# Fitting a two-helix minibinder to a CZB domain

A helical surface that mixes hydrophobic side chains with acids and bases poses an awkward chemical problem: a binder has to cover the greasy patches without cutting the neighbouring charges off from water and leaving them unpaired. Here that surface belongs to a CZB domain-containing protein from Thalassolituus, and the binder is a 63-residue miniprotein with two helices. All structures and binding effects below are computed, and however reasonable they look, none has been measured.

Target sequence: MVSEHINAIGDVSRHVSNSFSHTASESFIETAKLDHVVWKAQVYQCIWQNKPQGCESLADHTHCRLGKWYIDGEGKQRYSHLASFARLDEPHRQVHDSGFRAMAAFKDKDRVKMLKELERMESASTQVIRILSEMEREINAKN

Starting binder: MLEEDRKIMVKRWTEWIPIIESILKKLNKQIEESAGNPEGSESLKSFVDKFVKILKKLYRLIS

Predicted complex (target, then binder):
Amino acid sequence: MVSEHINAIGDVSRHVSNSFSHTASESFIETAKLDHVVWKAQVYQCIWQNKPQGCESLADHTHCRLGKWYIDGEGKQRYSHLASFARLDEPHRQVHDSGFRAMAAFKDKDRVKMLKELERMESASTQVIRILSEMEREINAKN
Amino acid sequence: MLEEDRKIMVKRWTEWIPIIESILKKLNKQIEESAGNPEGSESLKSFVDKFVKILKKLYRLIS
Repeated sequence: MVSEHINAIGDVSRHVSNSFSHTASESFIETAKLDHVVWKAQVYQCIWQNKPQGCESLADHTHCRLGKWYIDGEGKQRYSHLASFARLDEPHRQVHDSGFRAMAAFKDKDRVKMLKELERMESASTQVIRILSEMEREINAKN
Repeated sequence: MLEEDRKIMVKRWTEWIPIIESILKKLNKQIEESAGNPEGSESLKSFVDKFVKILKKLYRLIS
């Protein structure tokens, strides 16, 4: 089921962690995809953990690593001319907005809205990952 | 957690796994191809450790 895949992911992750001497800029887009998996996992943890109610420390789309890179970081400086760059902002915002709305609906005990917002978050996340992959291809085609 | 909610979580995790595996395989290849630049390795190592920790917590929640 899931445990064998989690172990395999852990093994690859440890290999990546043990590897050294890499440029962060070439790896950034892939780590940005993983950031959104992490962010979503934290939304699910906030909703279905045993004790806490809501998760107040989660970053909105302007304060996460991708958001900073997009607004005034390397992404803005180097890639703002790409069509994929312009298309990234809306689904990226939707991931964060839908996640926060899902957590708020959970706090309000509105299960129907909570599940709907989680579905919207997942759909937007798929678009973010697809657009980041398109951006990688555009960047690599210029080399 | 309601049984319906747990089923949704399990379904989402099975859908995420191949996406995560693809991303990690690409990162691994990029790291192997970029040997010789140390300034990015500490940030990437810290990120991977955080990522693995969060996956383990989520797995415990859904199991």

Each variant is made from the baseline, the best design so far, and compared with it. Mutations are always in the binder.

## Helix 1 and the turn

Ile31 to Leu, late in helix 1, leaves computed binding about the same. Isoleucine has no lasting partner, whereas leucine meets the target's Phe20 as the binder shifts. The added hydrophobic contact brings no clear benefit, so Ile31 stays.

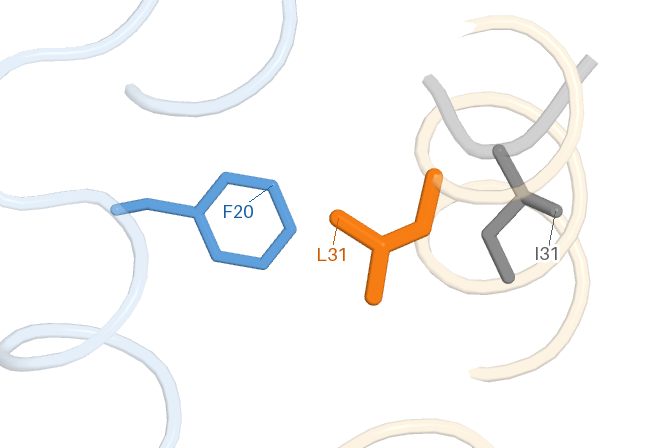
Ile31 to Leu beside target Phe20, with the old side chain gray, the new one orange and the target's residues blue. Throughout, dashed lines are the polar contacts of just the one model drawn; the text follows the consensus of the predictions, so the two can differ.

Trp16 to Ile with Asn28 to Phe, both in helix 1, gives a predicted loss. Trp16 lies across the target's Val37, Lys40, Ala41 and Tyr44 and hydrogen bonds to its Glu122, while Asn28 has no stable contact. The variant cannot be placed reliably, so its contacts are unknown. Losing the broad indole ring is a plausible cause, though the two mutations are not separated.

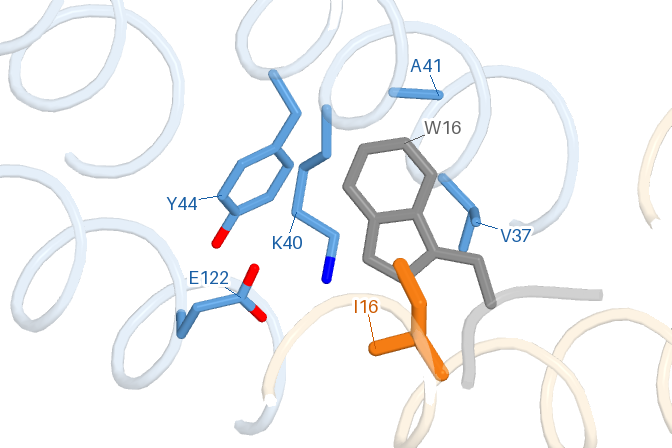
Trp16 to Ile, with target Val37, Lys40, Ala41, Tyr44 and Glu122.

Gly36 to Asn in the connecting loop, together with Lys45 to Tyr in helix 2, makes little predicted difference. Neither position engages the target consistently before or after, which probably explains the result.

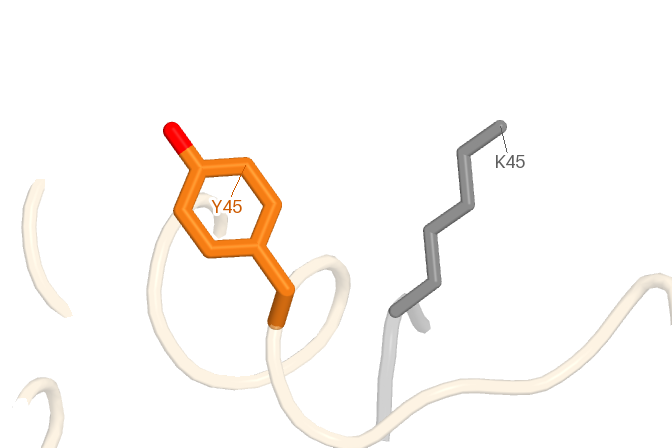
Lys45 to Tyr, with no target residue near enough to draw.

## The face of helix 2

With Leu58 to Ile, near the end of helix 2, computed binding goes up. Leucine has no regular partner, but isoleucine rests against the target's His5, Ile6 and Ile9. The two side chains are the same size, so moving the branch closer to the backbone appears to improve the fit. Ile58 joins the baseline.

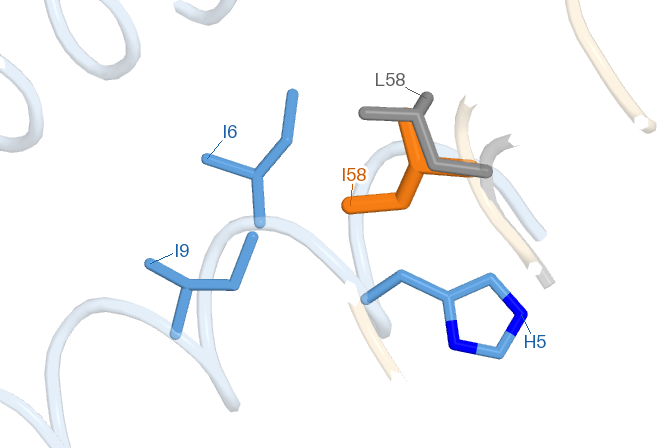
Leu58 to Ile, with target His5, Ile6 and Ile9.

Phe47 to Tyr, also in helix 2, is predicted to bind about as well as the baseline. Phenylalanine touches the target's His15. In a shifted pose, tyrosine instead hydrogen bonds to target Asp35 and the backbone of Thr31. These bonds may only repay the cost of taking the hydroxyl out of water, and the mutation is not kept.

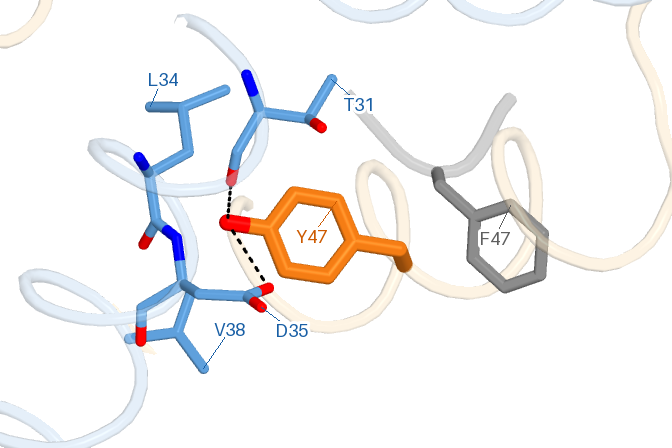
Phe47 to Tyr, with target Thr31, Leu34, Asp35 and Val38.

## The N-terminus and the face of helix 1

Arg12 to Leu, in helix 1, brings a predicted loss. Both side chains lie against the target's Tyr44 and Glu122, but leucine cannot keep arginine's hydrogen bond to Tyr44. The binder's Ile19 also parts from target Ile129. A positive hydrogen bond donor seems better suited to this acidic neighbourhood than a plain hydrocarbon.

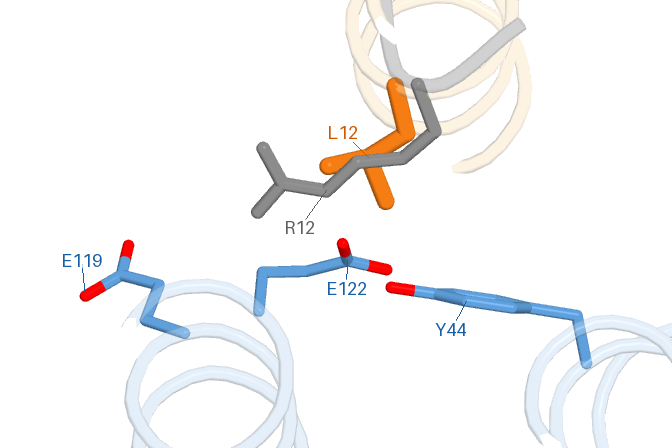
Arg12 to Leu, with target Tyr44, Glu119 and Glu122.

Computed binding goes down with Leu2 to Trp, in the N-terminal loop. Leucine grazes the target's Arg111, while tryptophan finds no lasting contact. The binder moves and its Ile8 reaches target Leu115, but these changes do not clearly explain the loss.

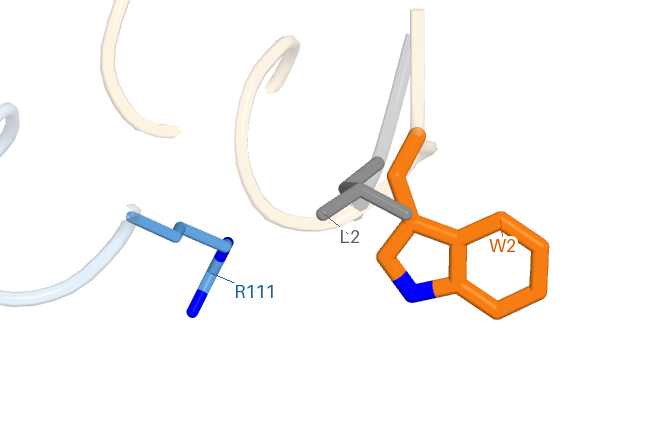
Leu2 to Trp, with target Arg111.

The helix 1 variant Ile23 to Tyr is predicted to bind more weakly. Isoleucine fits among the target's Glu30, Lys33 and Leu34, where even the charged residues offer hydrocarbon stems to pack against. No dependable arrangement emerges for tyrosine, whose long, rigid ring may be too large for this space.

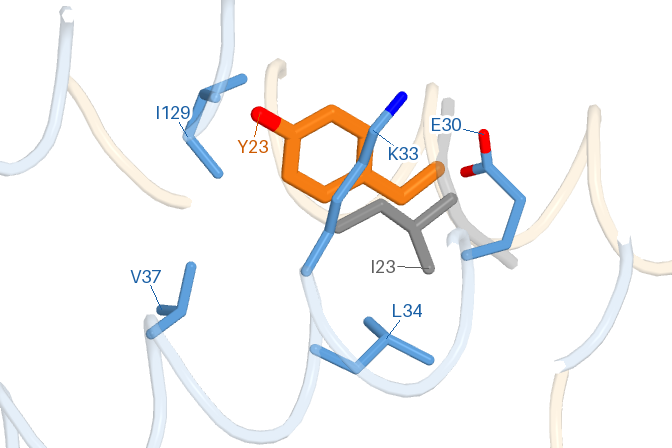
Ile23 to Tyr, with target Glu30, Lys33, Leu34, Val37 and Ile129.

Trp16 to Gln, in the middle of helix 1, gives a predicted loss. Glutamine only brushes the target's Val37 and Lys40, giving up the indole's wide coverage and its bond to Glu122. The binder shifts and picks up contacts with target Ile47 and Leu34, while its Arg12 and Ile19 lose target Tyr44 and Ile129. Glutamine apparently replaces neither the packing nor the hydrogen bonding.

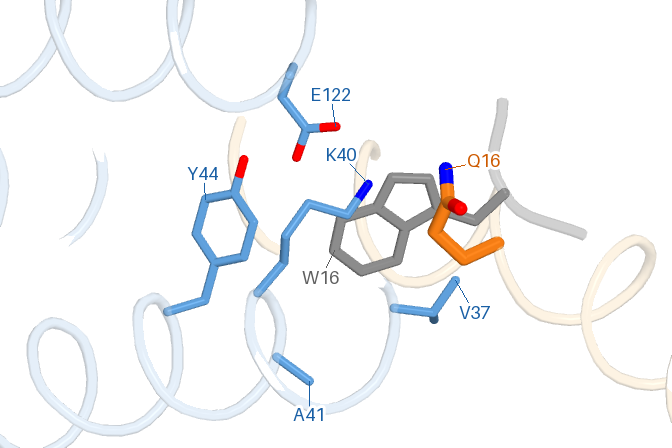
Trp16 to Gln, with target Val37, Lys40, Ala41, Tyr44 and Glu122.

## Along the target helix, from Phe20 to Val38

Gln30 to Leu in helix 1, combined with Phe51 to Lys in helix 2, produces a large predicted gain. Leu30 gives up glutamine's hydrogen bond to target Ser27, stays against Glu26 and Ser27, and adds Glu30. Phe51 contacts the target's Ile9, Val12 and Leu34, whereas Lys51 runs along Leu34 and Val38 and forms a salt bridge with Asp35.

Lysine plausibly suits this spot because its carbon chain covers hydrophobic surface while its tip pairs with the acid. The pose also changes, adding contacts near the binder's N-terminus and shedding some farther along helix 1. This variant alone cannot divide the credit, and both mutations enter the baseline.

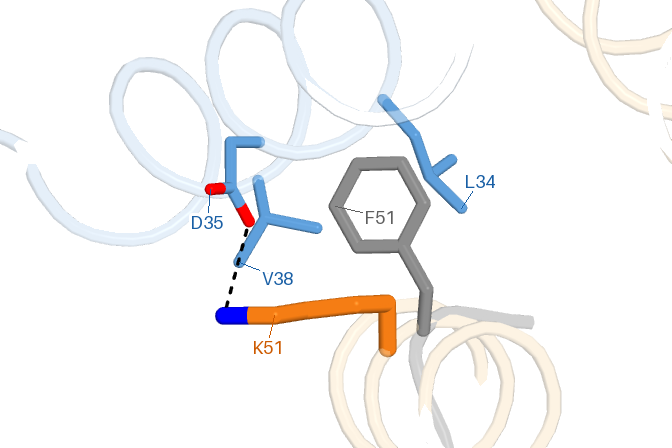
Phe51 to Lys, with target Leu34, Asp35 and Val38.

Glu32 to Tyr, near the end of helix 1, leaves predicted binding essentially unchanged. Although the binder shifts, neither side chain holds a contact with the target, so the ring seems to have nothing to contribute.

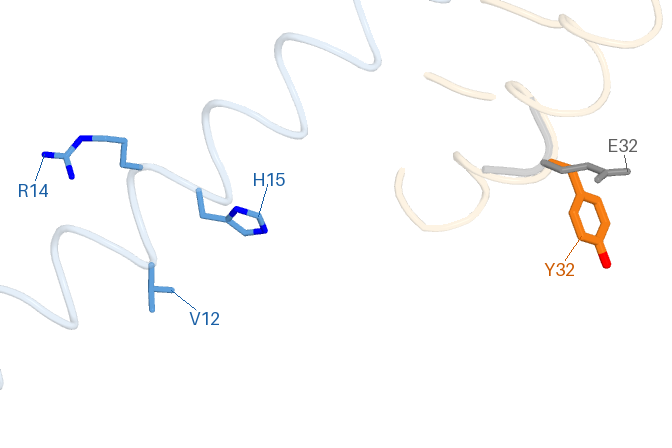
Glu32 to Tyr, with target Val12, Arg14 and His15.

With Gly40 to Phe and Phe47 to Tyr, both in helix 2, the binder is predicted to bind more tightly. Phe40 reaches the target's Ala24, where glycine offers no side chain. Tyr47 keeps the ring against target Thr31 and Asp35, touches Ile6, and hydrogen bonds to Asp35 and Arg65. As the pose adjusts, binder Leu27, Asn37 and Leu44 meet target Thr31, Phe20 and Ser27, respectively.

Tyr47 alone is neutral on an earlier baseline, which suggests a role for Phe40 or for the combination, but the surroundings have changed since. Both mutations are carried forward.

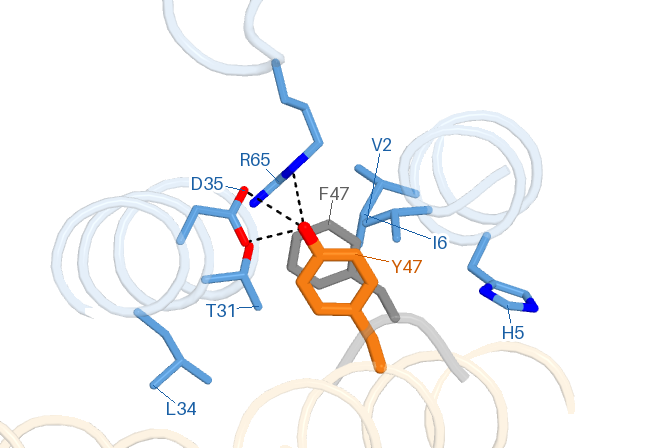
Phe47 to Tyr, with target residues including Ile6, Thr31, Asp35 and Arg65.

Leu44 to Gly with Lys51 to Asp, both in helix 2, causes a large predicted loss. Glycine gives up leucine's contact with target Ser27, only skims Thr31, and may loosen the helix. Asp51 still touches target Leu34 and Val38 and bonds to the backbone of Asp35, but the salt bridge gives way to two negative charges close together. Repulsion and lost packing could both contribute.

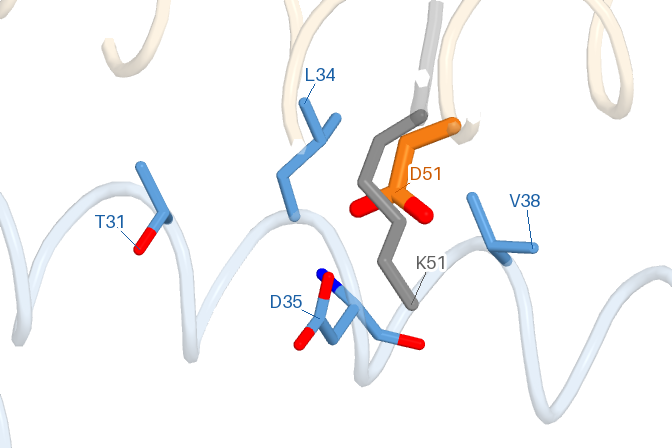
Lys51 to Asp, with target Thr31, Leu34, Asp35 and Val38.

Computed binding holds roughly level with Leu24 to Tyr and Leu30 to Tyr in helix 1. Position 24 loses the target's Leu34, while Tyr30 keeps target Glu26 and Ser27, reaches Glu30 and hydrogen bonds to Glu136. Binder Ile54 also leaves target Val38. Gains and losses may cancel, and both leucines stay.

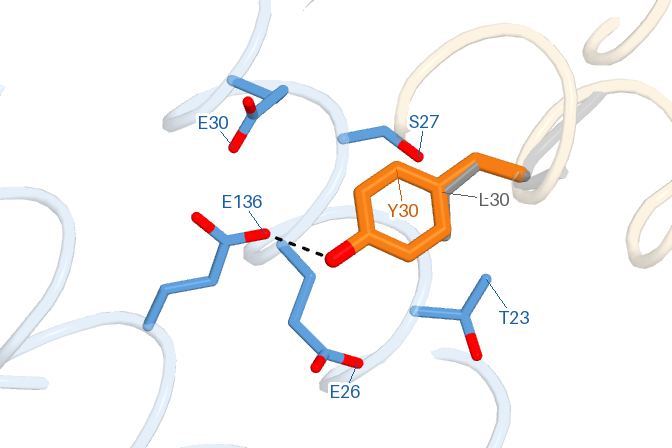
Leu30 to Tyr, with target Thr23, Glu26, Ser27, Glu30 and Glu136.

Lys51 to Phe restores the starting residue in helix 2, and computed binding goes down. The ring lies against the target's Leu34, Asp35 and Val38 but cannot form the salt bridge. The binder's N-terminal end also loses packing against target Ile47 and Arg111, though new contacts appear at Glu30 and Thr31. This single mutation isolates a contribution from Lys51, probably through its pairing with Asp35.

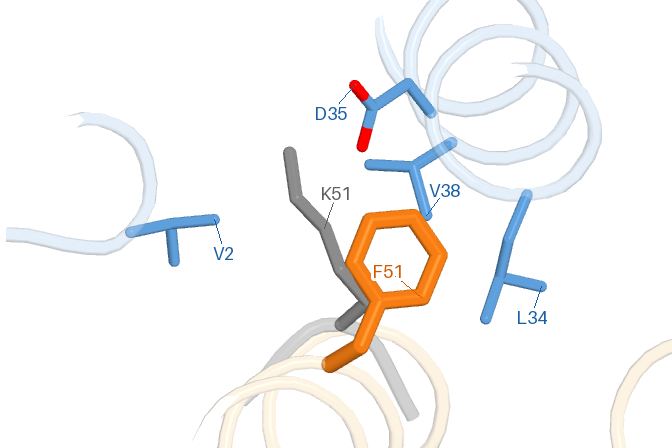
Lys51 to Phe, with target Val2, Leu34, Asp35 and Val38.

Tyr47 to Phe with Leu61 to Thr, both in helix 2, has no clear predicted effect. Phe47 remains against the target's Thr31 and Arg65 without the hydrogen bonds to Asp35 and Arg65. Position 61 trades packing against target Gln45 for a hydrogen bond to Gln49. Either the tyrosine hydroxyl adds little or the changes offset each other, and the baseline stands.

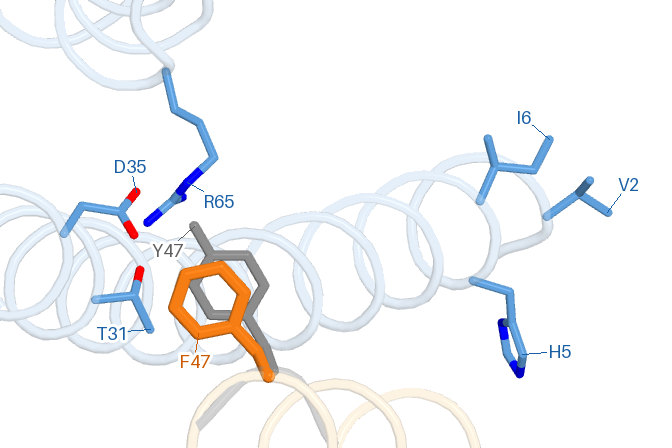
Tyr47 to Phe, with target residues including Thr31, Asp35 and Arg65.

For Phe40 to Trp, at the start of helix 2, predicted binding is much the same. The contact moves from the target's Ala24 to Ser27, one helical turn away. Either aromatic ring seems acceptable here, and Phe40 is retained.

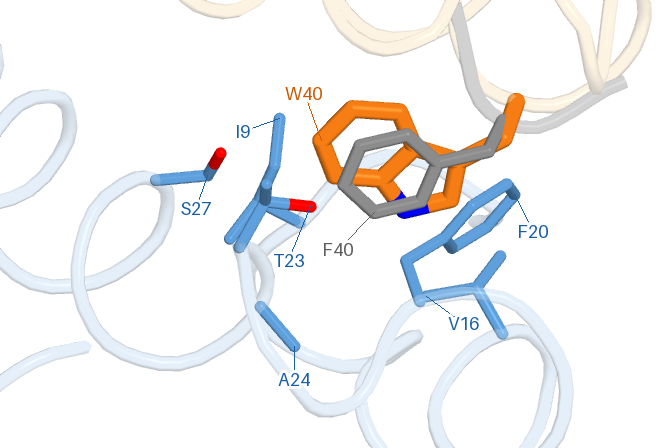
Phe40 to Trp, with target residues including Phe20, Ala24 and Ser27.

## Around target Ala41 and Tyr44

Trp13 to Met, in helix 1, yields a predicted gain. Tryptophan touches the target's Ala41, whereas methionine lies against Tyr44. On helix 2, binder Leu61 and Ile62 now reach target Trp48 and Tyr44, although binder Leu24 loses target Leu34. A slimmer, flexible side chain may let both helices settle around these aromatic rings. Met13 becomes part of the baseline.

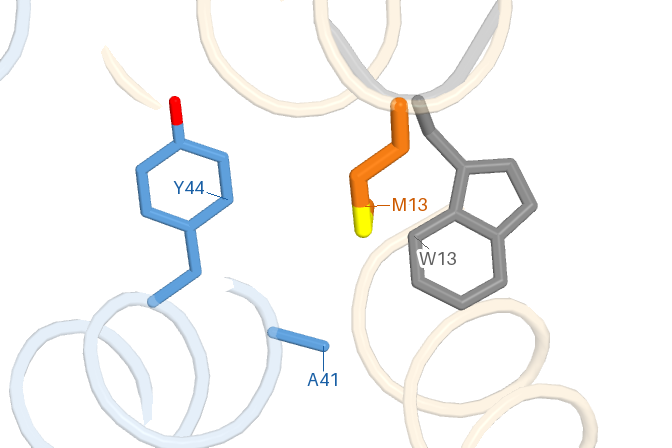
Trp13 to Met, with target Ala41 and Tyr44.

Leu2 to Ser in the N-terminal loop, paired with Trp16 to Asn in helix 1, leaves computed binding about level. Serine keeps only a trace of leucine's contact with target Arg111. Asn16 loses the indole's packing but hydrogen bonds to target Lys40 and Glu122, while binder Met9 and Val10 gain target Trp48 and Met13 gains Ala41. These bonds, absent with glutamine, may combine with the new packing to compensate, though the baseline also differs. Neither mutation is kept.

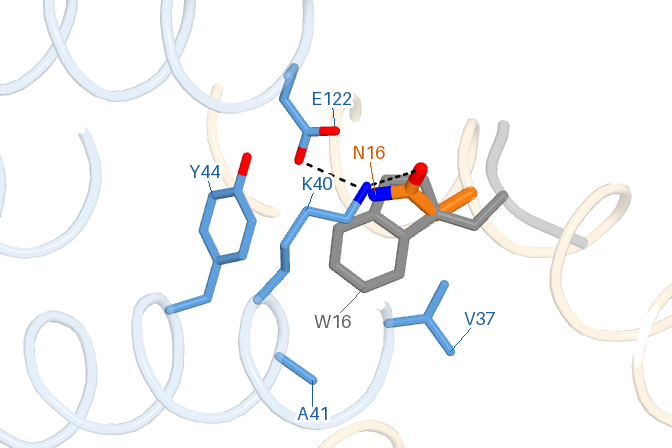
Trp16 to Asn, with target Val37, Lys40, Ala41, Tyr44 and Glu122.

## The whole interface

The best design carries Trp13 to Met, Gln30 to Leu, Gly40 to Phe, Phe47 to Tyr, Phe51 to Lys and Leu58 to Ile. It is predicted to bind far more tightly than the start, and its interface is modelled with confidence.

Final binder: MLEEDRKIMVKRMTEWIPIIESILKKLNKLIEESAGNPEFSESLKSYVDKKVKILKKIYRLIS

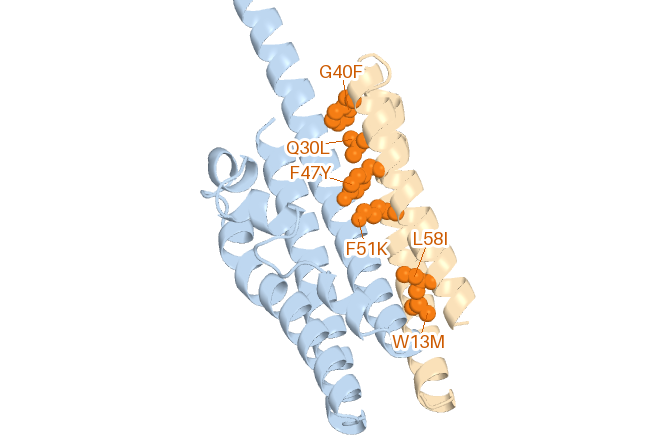
The final complex, with the target pale blue, the binder pale orange and side chains that differ from the start as orange spheres.

On helix 1, the predictions favor arginine at position 12 beside the target's Glu119 and Glu122, flexible methionine at 13 against its Tyr44, and compact isoleucine at 23 against its Lys33. Position 16 is well served by tryptophan, which both packs broadly and bonds to target Glu122. Asparagine, which keeps that bond, is tolerated in one paired variant. Position 30 appears to accept leucine or tyrosine.

On helix 2, they favor lysine at 51, spanning the target's Leu34 and Val38 to pair with Asp35, and aromatic rings at 40 and 47, with no clear need for the hydroxyl at 47. Isoleucine is preferred to leucine at 58, where its partners in the final model are the target's Ala41, Gln42 and Gln45.

The predictions argue against tryptophan at binder position 2, leucine at 12, glutamine at 16, tyrosine at 23 and phenylalanine at 51. They also disfavor Ile16 with Phe28 and, most strongly, Gly44 with Asp51. Overall, they favor side chains that cover the target's hydrophobic surface without excess bulk and give the nearby acids a positive charge or a hydrogen bond donor.